# Mutating a nanobody against UPF0235 protein EF513_02405

The target was UPF0235 protein EF513_02405 from the Rickettsiales endosymbiont of Stachyamoeba lipophora.

Target sequence: MVRGLGLFQEYLPFQIIDNYILLLVKASPNAAKNNFGKMLEIASGKWAVKIMVTAKPKDNEANEAIIKFLSEFLKIAKSKIAIITGNTSKIKTVKINENSPEVVIRLKSLL

Starting nanobody: QVQLQESGGGLVQAGGSLRLSCAASAALSRFVPAGWYRQAPGKERAAAAAATRSGNTIAADSVKGRFTISRDNAKNTVYLQMNSLKPEDTAVYYCAAMLGESPSDQYWGQGTQVTVSS

The predicted pose of the binder on its target:
């Protein structure tokens, strides 16, 4: 059961659930530097955040780079971050096993 | 405390247009996102449209192509341009905004009635 904890949650690239966060990501490997891109609608009513990484498009390398980048951005351990769907796809669902106020505020800064 | 005040509601014939305004007592840059909910008679309050600080716009399927949201940072005001109005758009429209520097702070206006007659 998913519980909405904020305004417009069904239209945001992340959903805050009781003890974790789901983040929808569009991966962009082979970038000049690691960075966030703009939020984009990948399908009707489905929003993702673009994450650019310098890693090669090999899925393991890009996936590890995304987890490391998010770990640094959110200031949480890599072990709290997992790609749960889309391991071989540009569109990935990331589970963040942390819903502290600080993590939520950092994610909101991408909007 | 942040206050949101709606204006621009009223009675309009089907096919007509209205522009709603939501004036904020604080800088719009503090909100991620800000936008509009509506509550039709006998229905639950539902999101209609919103704009993120970064410029993305969100609209419910039922209003896409007819409603356009915009932000005027100089006036701290969010606008909802409603075109091609239908009787099913009849609702109380609420301005709502989520504060970016807080995990959970959110603000609501008092609501403005929009009535679309056939």
């Amino acid at each position: 059961m998913v519980r909405g904890l904020g305004l417009f949650q069904e239209y945001l690239p992340f959903q805050i659930i009781d003890n974790y966060i789901l983040l929808l990501v569009k991966a962009s490997p082979n970038a000049a530097k690691n960075n966030f891109g703009k939020m984009l609608e990948i399908a009707s009513g489905k929003w993702a955040v673009k994450i650019m990484v310098t890693a090669k498009p090999k899925d393991n390398e890009a996936n590890e780079a995304i987890i490391k980048f998010l770990s640094e951005f959110l200031k949480i351990a890599k072990s709290k971050i997992a790609i749960i769907t889309g391991n071989t796809s540009k569109i990935k669902t990331v589970k963040i096993n942390e819903n502290s106020p600080e993590v939520v505020i950092r994610l909101k800064s991408l909007l | 405390q942040v206050q949101l005040q709606e204006s621009g509601g009223g009675l309009v014939q089907a096919g007509g247009s209205l522009r709603l305004s939501c004036a904020a007592s604080a800088a719009l840059s503090r909100f991620v996102p800000a936008g509009w909910y509506r509550q039709a008679p006998g229905k639950e309050r539902a999101a209609a449209a919103a704009a993120t600080r970064s410029g993305n716009t969100i609209a419910a399927d039922s209003v896409k192509g007819r409603f356009t949201i915009s932000r005027d940072n100089a006036k701290n005001t969010v606008y909802l341009q409603m075109n091609s109005l239908k009787p099913e758009d009849t609702a109380v429209y609420y301005c709502a905004a989520m504060l970016g520097e807080s995990p959970s702070d959110q603000y609501w206006g008092q609501g403005t009635q929009v009535t679309v007659s056939s």

All structures and mutational effects described here were computed, and none was measured experimentally.

## Trial 1: G35D/S102L

G35D/S102L caused a large predicted loss against the parent, here the starting nanobody. Binder Gly35 in CDR1 had grazed target Phe8, and the backbone of CDR3 Ser102 had hydrogen-bonded to target Lys108. The variant could not be placed reliably, so a penalty for putting charge beside the aromatic ring was only an inference.

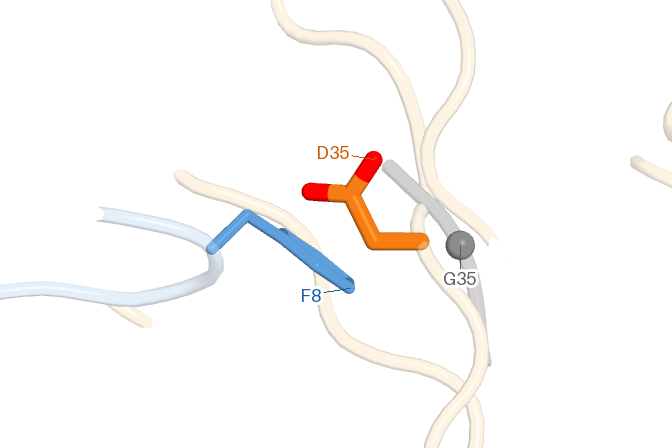
G35D overlaid on the parent's pose near target Phe8, with the old residue gray, the new one orange and target residues blue. Dashes in these pictures mark polar contacts in a single prediction; the text goes by what most predictions agree on, which may be fewer bonds.

## Trial 2: G35A/S102D

With G35A/S102D, predicted binding was much weaker. Again no dependable pose emerged. Even a methyl group may have crowded target Phe8, but the binder's new Asp102 could equally have been responsible.

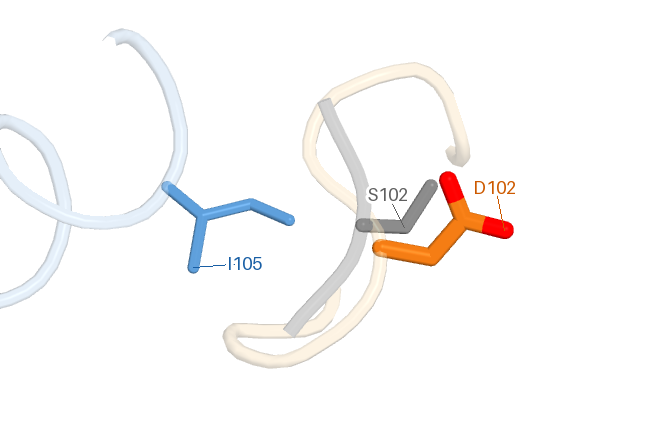
S102D overlaid on the parent's pose, with target Ile105.

## Trial 3: I58M/Y107F

I58M/Y107F made a better predicted binder and became the parent. In CDR2, Ile58 had rested against target Tyr11 and Trp47; Met58 kept both and also reached target Met39. Binder residue 107 only brushed target Leu7 before and after. Elsewhere, binder Pro33 gained packing with target Leu12, while target Tyr11 gained packing with binder Ala50 and a hydrogen bond to the binder's Ala60 backbone. Flexible methionine plausibly fitted this hydrophobic patch better, although neither mutation was tested alone.

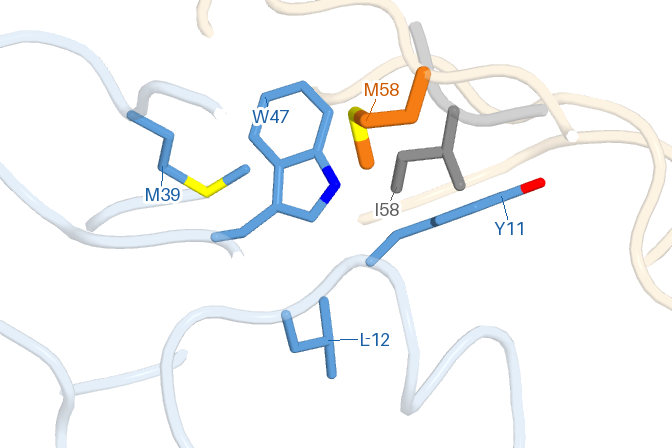
I58M among target Tyr11, Leu12, Met39 and Trp47.

## Trial 4: G35F/N56V/M58W/S102D

G35F/N56V/M58W/S102D was a far poorer predicted binder. Binder Asn56 had packed against target Met39 and hydrogen-bonded to its backbone; valine, with no polar side chain, met target Trp47 instead. Binder Trp58 also lost Met39, while Asp102 kept its backbone bond. The binder's new Phe35 reached target Phe8 and Tyr11, but binder Pro33, Ala47 and Ala50 all lost Phe8, suggesting that the added ring displaced existing packing.

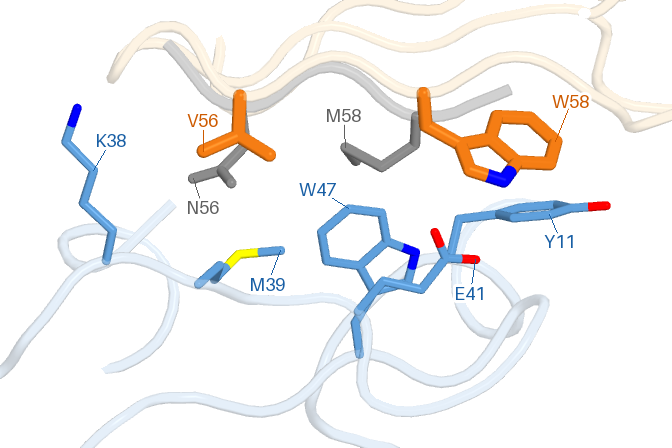
M58W/N56V with target Tyr11, Met39 and Trp47.

## Trial 5: S102G/P103S/S104A/Q106T

S102G/P103S/S104A/Q106T weakened predicted binding. Binder Pro103 had lain against Pro101, Val104 and Ile105 on a target helix, whereas serine merely skimmed target Lys108. Binder Gly102 and Thr106 preserved their predecessors' contacts, and Ala104 gave up only a marginal one. Removing proline's nonpolar ring from the helix was therefore a likely cause.

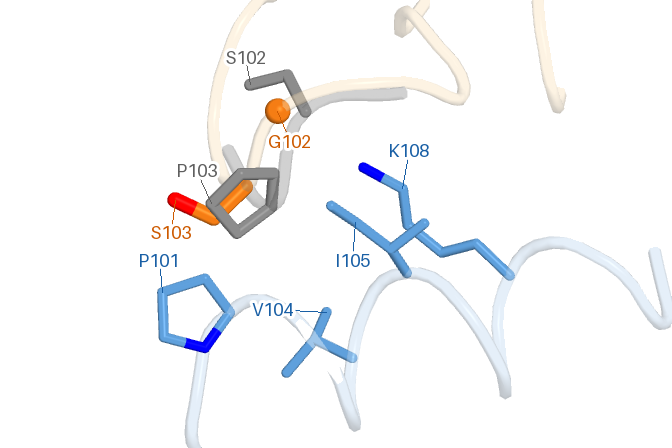
P103S/S102G beside target Pro101, Val104, Ile105 and Lys108.

## Trial 6: S54I/M58N/A96I/E101F

S54I/M58N/A96I/E101F brought a large predicted loss. The modelled complex was too uncertain to reveal new contacts. Polar asparagine may have suited the hydrophobic surroundings of binder Met58 poorly, and isoleucine may have overfilled the space where binder Ala96 met target Leu7 and Phe8.

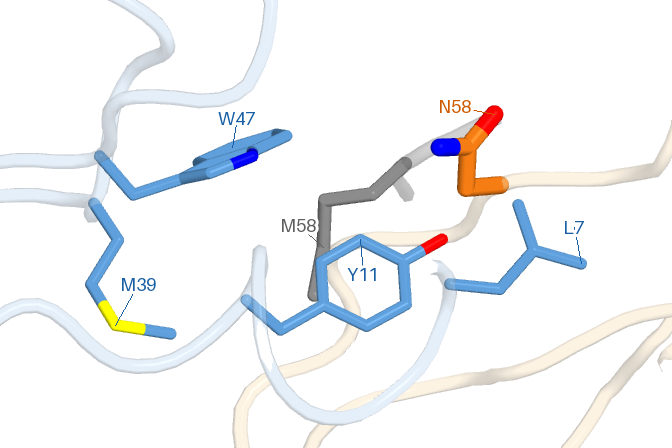
M58N with target Leu7, Tyr11, Met39 and Trp47.

## Trial 7: N56M/G100W

After N56M/G100W, predicted binding was far weaker. Binder Met56 packed against target Met39 and Trp47 but lacked asparagine's hydrogen bond to the Met39 backbone. Binder Trp100 covered target Ile105, Lys108 and Ser109, a stretch that glycine had hardly touched. The extra packing apparently could not offset the missing bond or the cost of accommodating tryptophan.

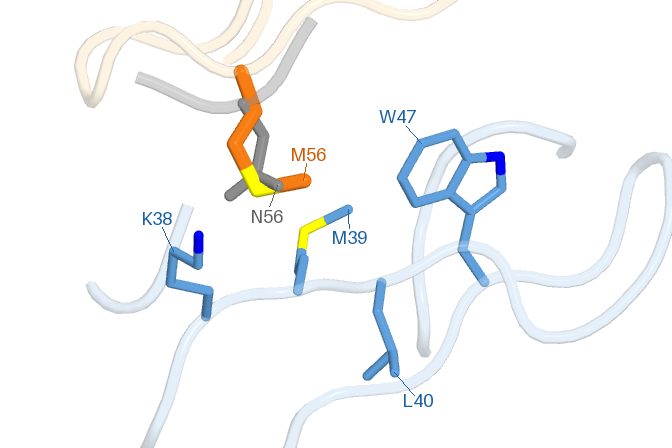
N56M near target Lys38, Met39, Leu40 and Trp47.

## Trial 8: A50V/T52G/G55K/A59G

A50V/T52G/G55K/A59G produced a poorer predicted binder. Binder Thr52 had packed against target Leu111 and hydrogen-bonded to its backbone, and glycine did neither. The other mutated positions showed unchanged contacts, but binder Ser54 and Asn56 also lost bonds to the target backbone. Threonine may thus have helped hold CDR2 in place.

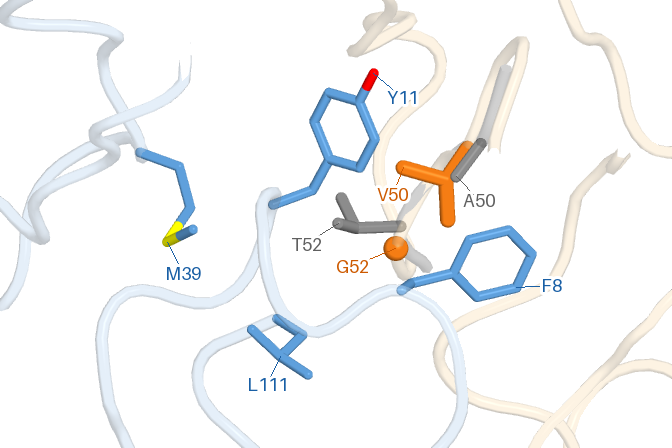
A50V/T52G with target Phe8, Tyr11, Met39 and Leu111.

## Trial 9: S102P/P103H

S102P/P103H led to a large predicted loss. Binder Pro102 took over packing against target Pro101 and Ile105 but lost serine's backbone bond to target Lys108, and binder His103 found no lasting partner. New bonds from binder Glu101 and Ser104 to Lys108 did not compensate. Because proline restricts the backbone, moving it probably reshaped the loop.

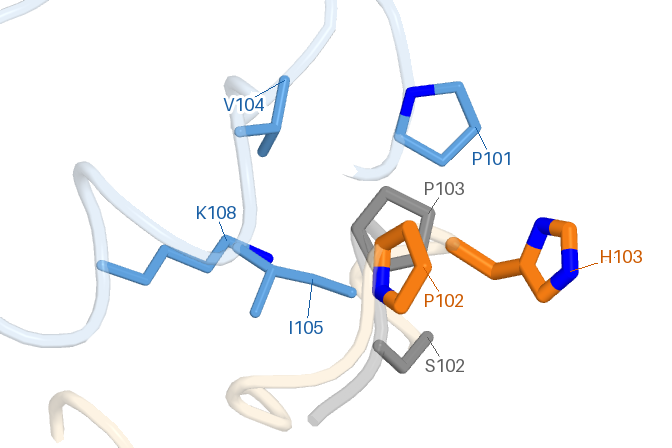
P103H/S102P beside target Pro101, Val104, Ile105 and Lys108.

## Trial 10: G35V/Q106I

G35V/Q106I made predicted binding much weaker. Binder Val35 pressed against target Phe8, while binder residue 106 left target Leu7 for Gly4, Leu5 and Phe8. Binder Ala96 and Met98 lost Leu7 too, suggesting that the new branched side chains disrupted the cluster around that leucine.

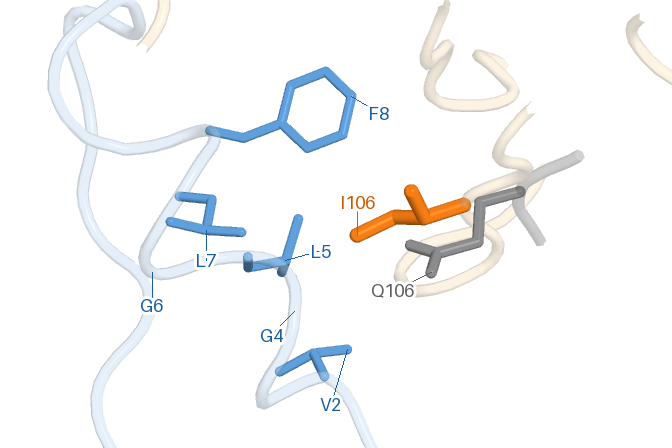
Q106I near target Gly4, Leu5, Leu7 and Phe8.

## Trial 11: S54H/S102T

S54H/S102T left predicted binding essentially unchanged, and the parent stayed. Binder His54 retained serine's hydrogen bonds to target Leu111 and added packing there, while binder Thr102 kept the backbone bond to target Lys108. Main-chain bonds can survive a change of side chain, which may explain the tolerance.

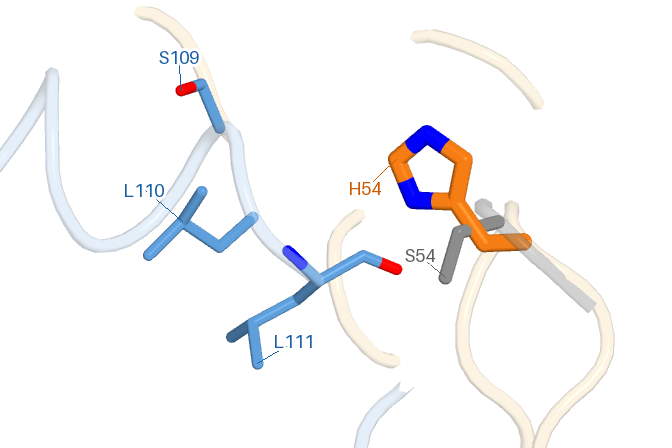
S54H beside target Ser109, Leu110 and Leu111.

## Trial 12: A50G/N56Q/A96N/S104A

A50G/N56Q/A96N/S104A gave a much poorer predicted binder. Without a trustworthy pose, only the parent's contacts offered clues. Binder Gly50 removed a methyl group from beside target Phe8 and Tyr11, binder Asn96 put a polar group near target Leu7 and Phe8, and binder Gln56 lengthened a hydrogen-bonding side chain. Any of these could have contributed.

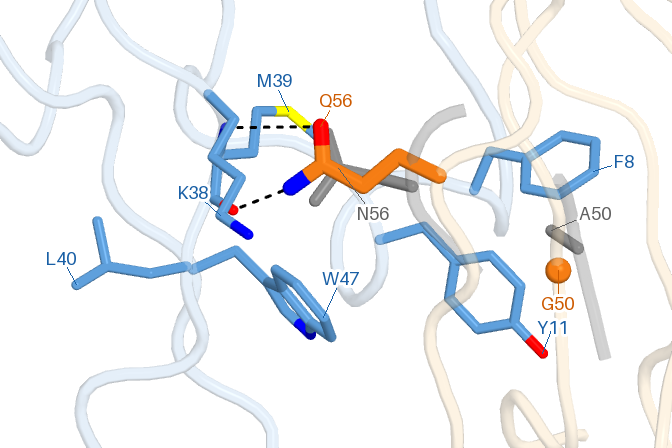
N56Q/A50G with target Phe8, Tyr11, Met39 and Trp47.

## Trial 13: S54L/L99A/G100A/Q106N

With S54L/L99A/G100A/Q106N, predicted binding was stronger, and this variant became the parent. Binder Leu54 traded serine's side-chain hydrogen bond for packing against target Leu110 and Leu111, keeping the main-chain bond to Leu111. Binder Asn106 held on to target Leu7 and added a bond to the target's Leu5 backbone. The new alanines preserved existing contacts, while target Lys108 gained packing with binder Met98 and a bond to the binder's Pro103 backbone. Matching leucine with leucines and an amide with backbone may both have helped, but their shares could not be separated.

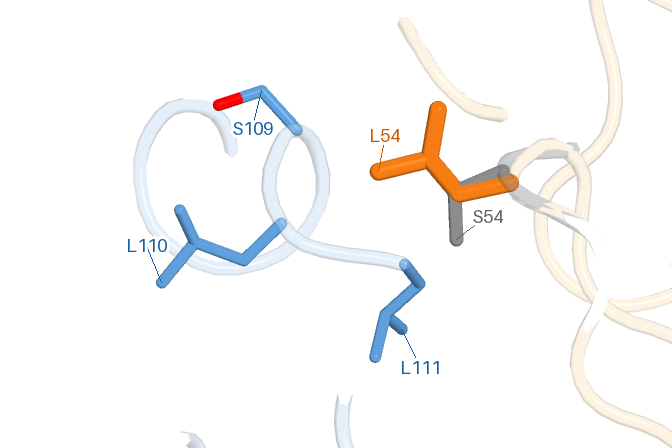
S54L beside target Ser109, Leu110 and Leu111.

## Trial 14: V32A/P33M

V32A/P33M yielded a predicted gain and was carried forward. Shrinking binder Val32 kept its contact with target Lys108 but released target Leu111. Where binder Pro33 had met target Phe8 and Leu12, methionine spanned Phe8, Tyr11 and Leu111. Alanine may have made room for this longer hydrophobic bridge, which seemingly outweighed the loss of binder Arg53's main-chain bond to Leu111 and binder Pro103's contact with target Val104.

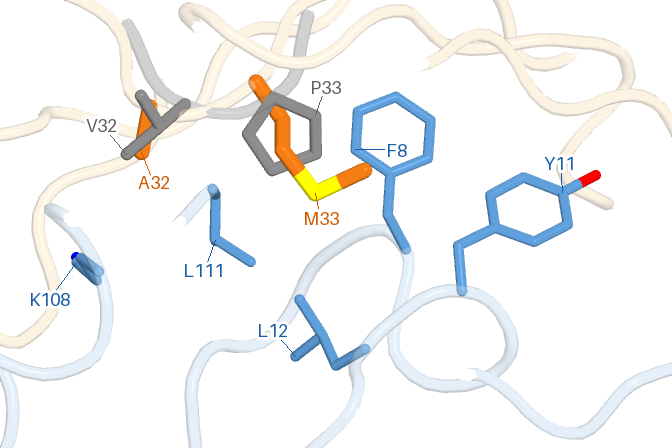
P33M/V32A among target Phe8, Tyr11, Leu12, Lys108 and Leu111.

## Trial 15: T52E/S102G

T52E/S102G resulted in weaker predicted binding. Binder Glu52 lay against target Met39 and Leu111 but lost threonine's bond to the Leu111 backbone, perhaps because a carboxylate cannot donate a hydrogen bond as a hydroxyl can. Binder Gly102 kept its backbone bond, although neighbouring Pro103 lost target Ile105, so either mutation could have mattered.

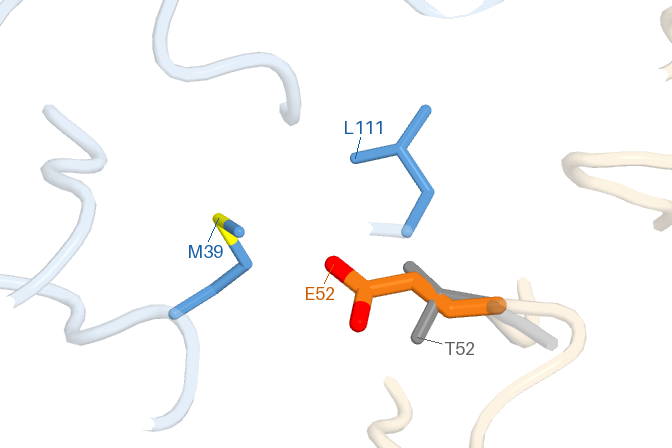
T52E with target Met39 and Leu111.

## Trial 16: A34V/T57W

A34V/T57W made no appreciable difference to predicted binding and was not kept. Binder residues 34 and 57 remained in only glancing contact with target Phe8 and Trp47, respectively. Their added bulk presumably pointed away from the interface.

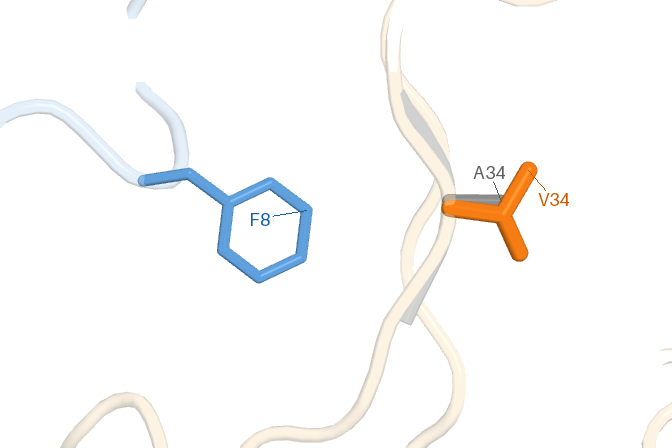
A34V near target Phe8.

## Trial 17: G35N/S104H

G35N/S104H was a poorer predicted binder than the parent. Binder His104 reached target Val2 and Arg3, and binder Asn35 settled against target Phe8. Meanwhile binder Met33 lost target Phe8, Tyr11 and Leu111 and shifted to Leu12. A side chain at binder position 35 again appeared to disturb its neighbours' packing.

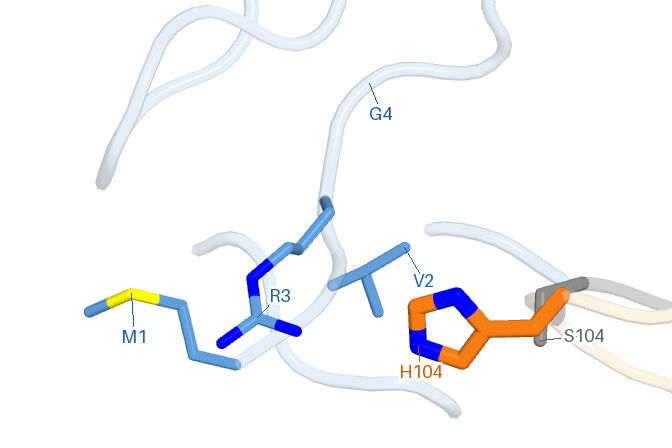
S104H beside target Met1, Val2, Arg3 and Gly4.

## The final design: V32A/P33M/S54L/I58M/L99A/G100A/Q106N/Y107F

The best design came from trial 14 and included the mutations of trials 3 and 13. Its interface was confidently modelled, and its predicted binding was far stronger than the starting nanobody's.

Final sequence: QVQLQESGGGLVQAGGSLRLSCAASAALSRFAMAGWYRQAPGKERAAAAAATRLGNTMAADSVKGRFTISRDNAKNTVYLQMNSLKPEDTAVYYCAAMAAESPSDNFWGQGTQVTVSS

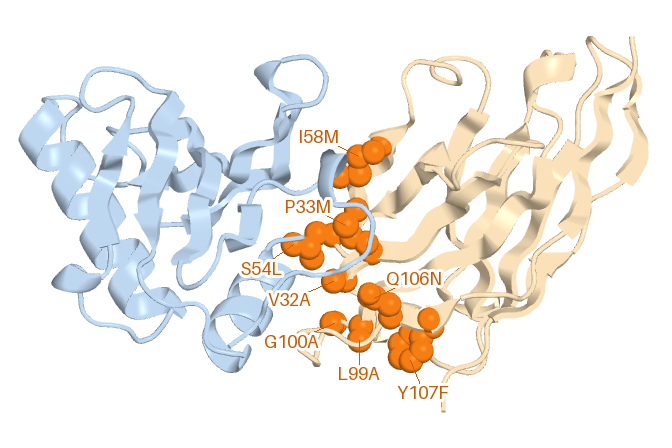
The final complex, with the target pale blue, the binder pale orange and side chains changed from the start as orange spheres.

## What the predictions favored

The predictions favored close nonpolar packing around target Leu7, Phe8 and Tyr11, supplied by binder Tyr37, Met98, Trp108 and small alanines at 47, 50 and 96. Designs with predicted gains placed flexible methionines at binder positions 33 and 58, linking Tyr11 to target Leu111 and Trp47 respectively, and leucine at 54 against the target's terminal leucines.

They also favored short polar side chains at binder Thr52, Asn56 and Asn106, bonded to the backbones of target Leu111, Met39 and Leu5. Binder Pro103 sat on the target helix while the CDR3 backbone held target Lys108, and binder Lys64 formed a salt bridge with target Glu41.

Because mutations always came in groups, individual preferences remained inferences. The predictions argued against any side chain at binder position 35, larger residues at 96, replacing Pro103, and trading the hydrogen bonds of Thr52 or Asn56 for extra packing.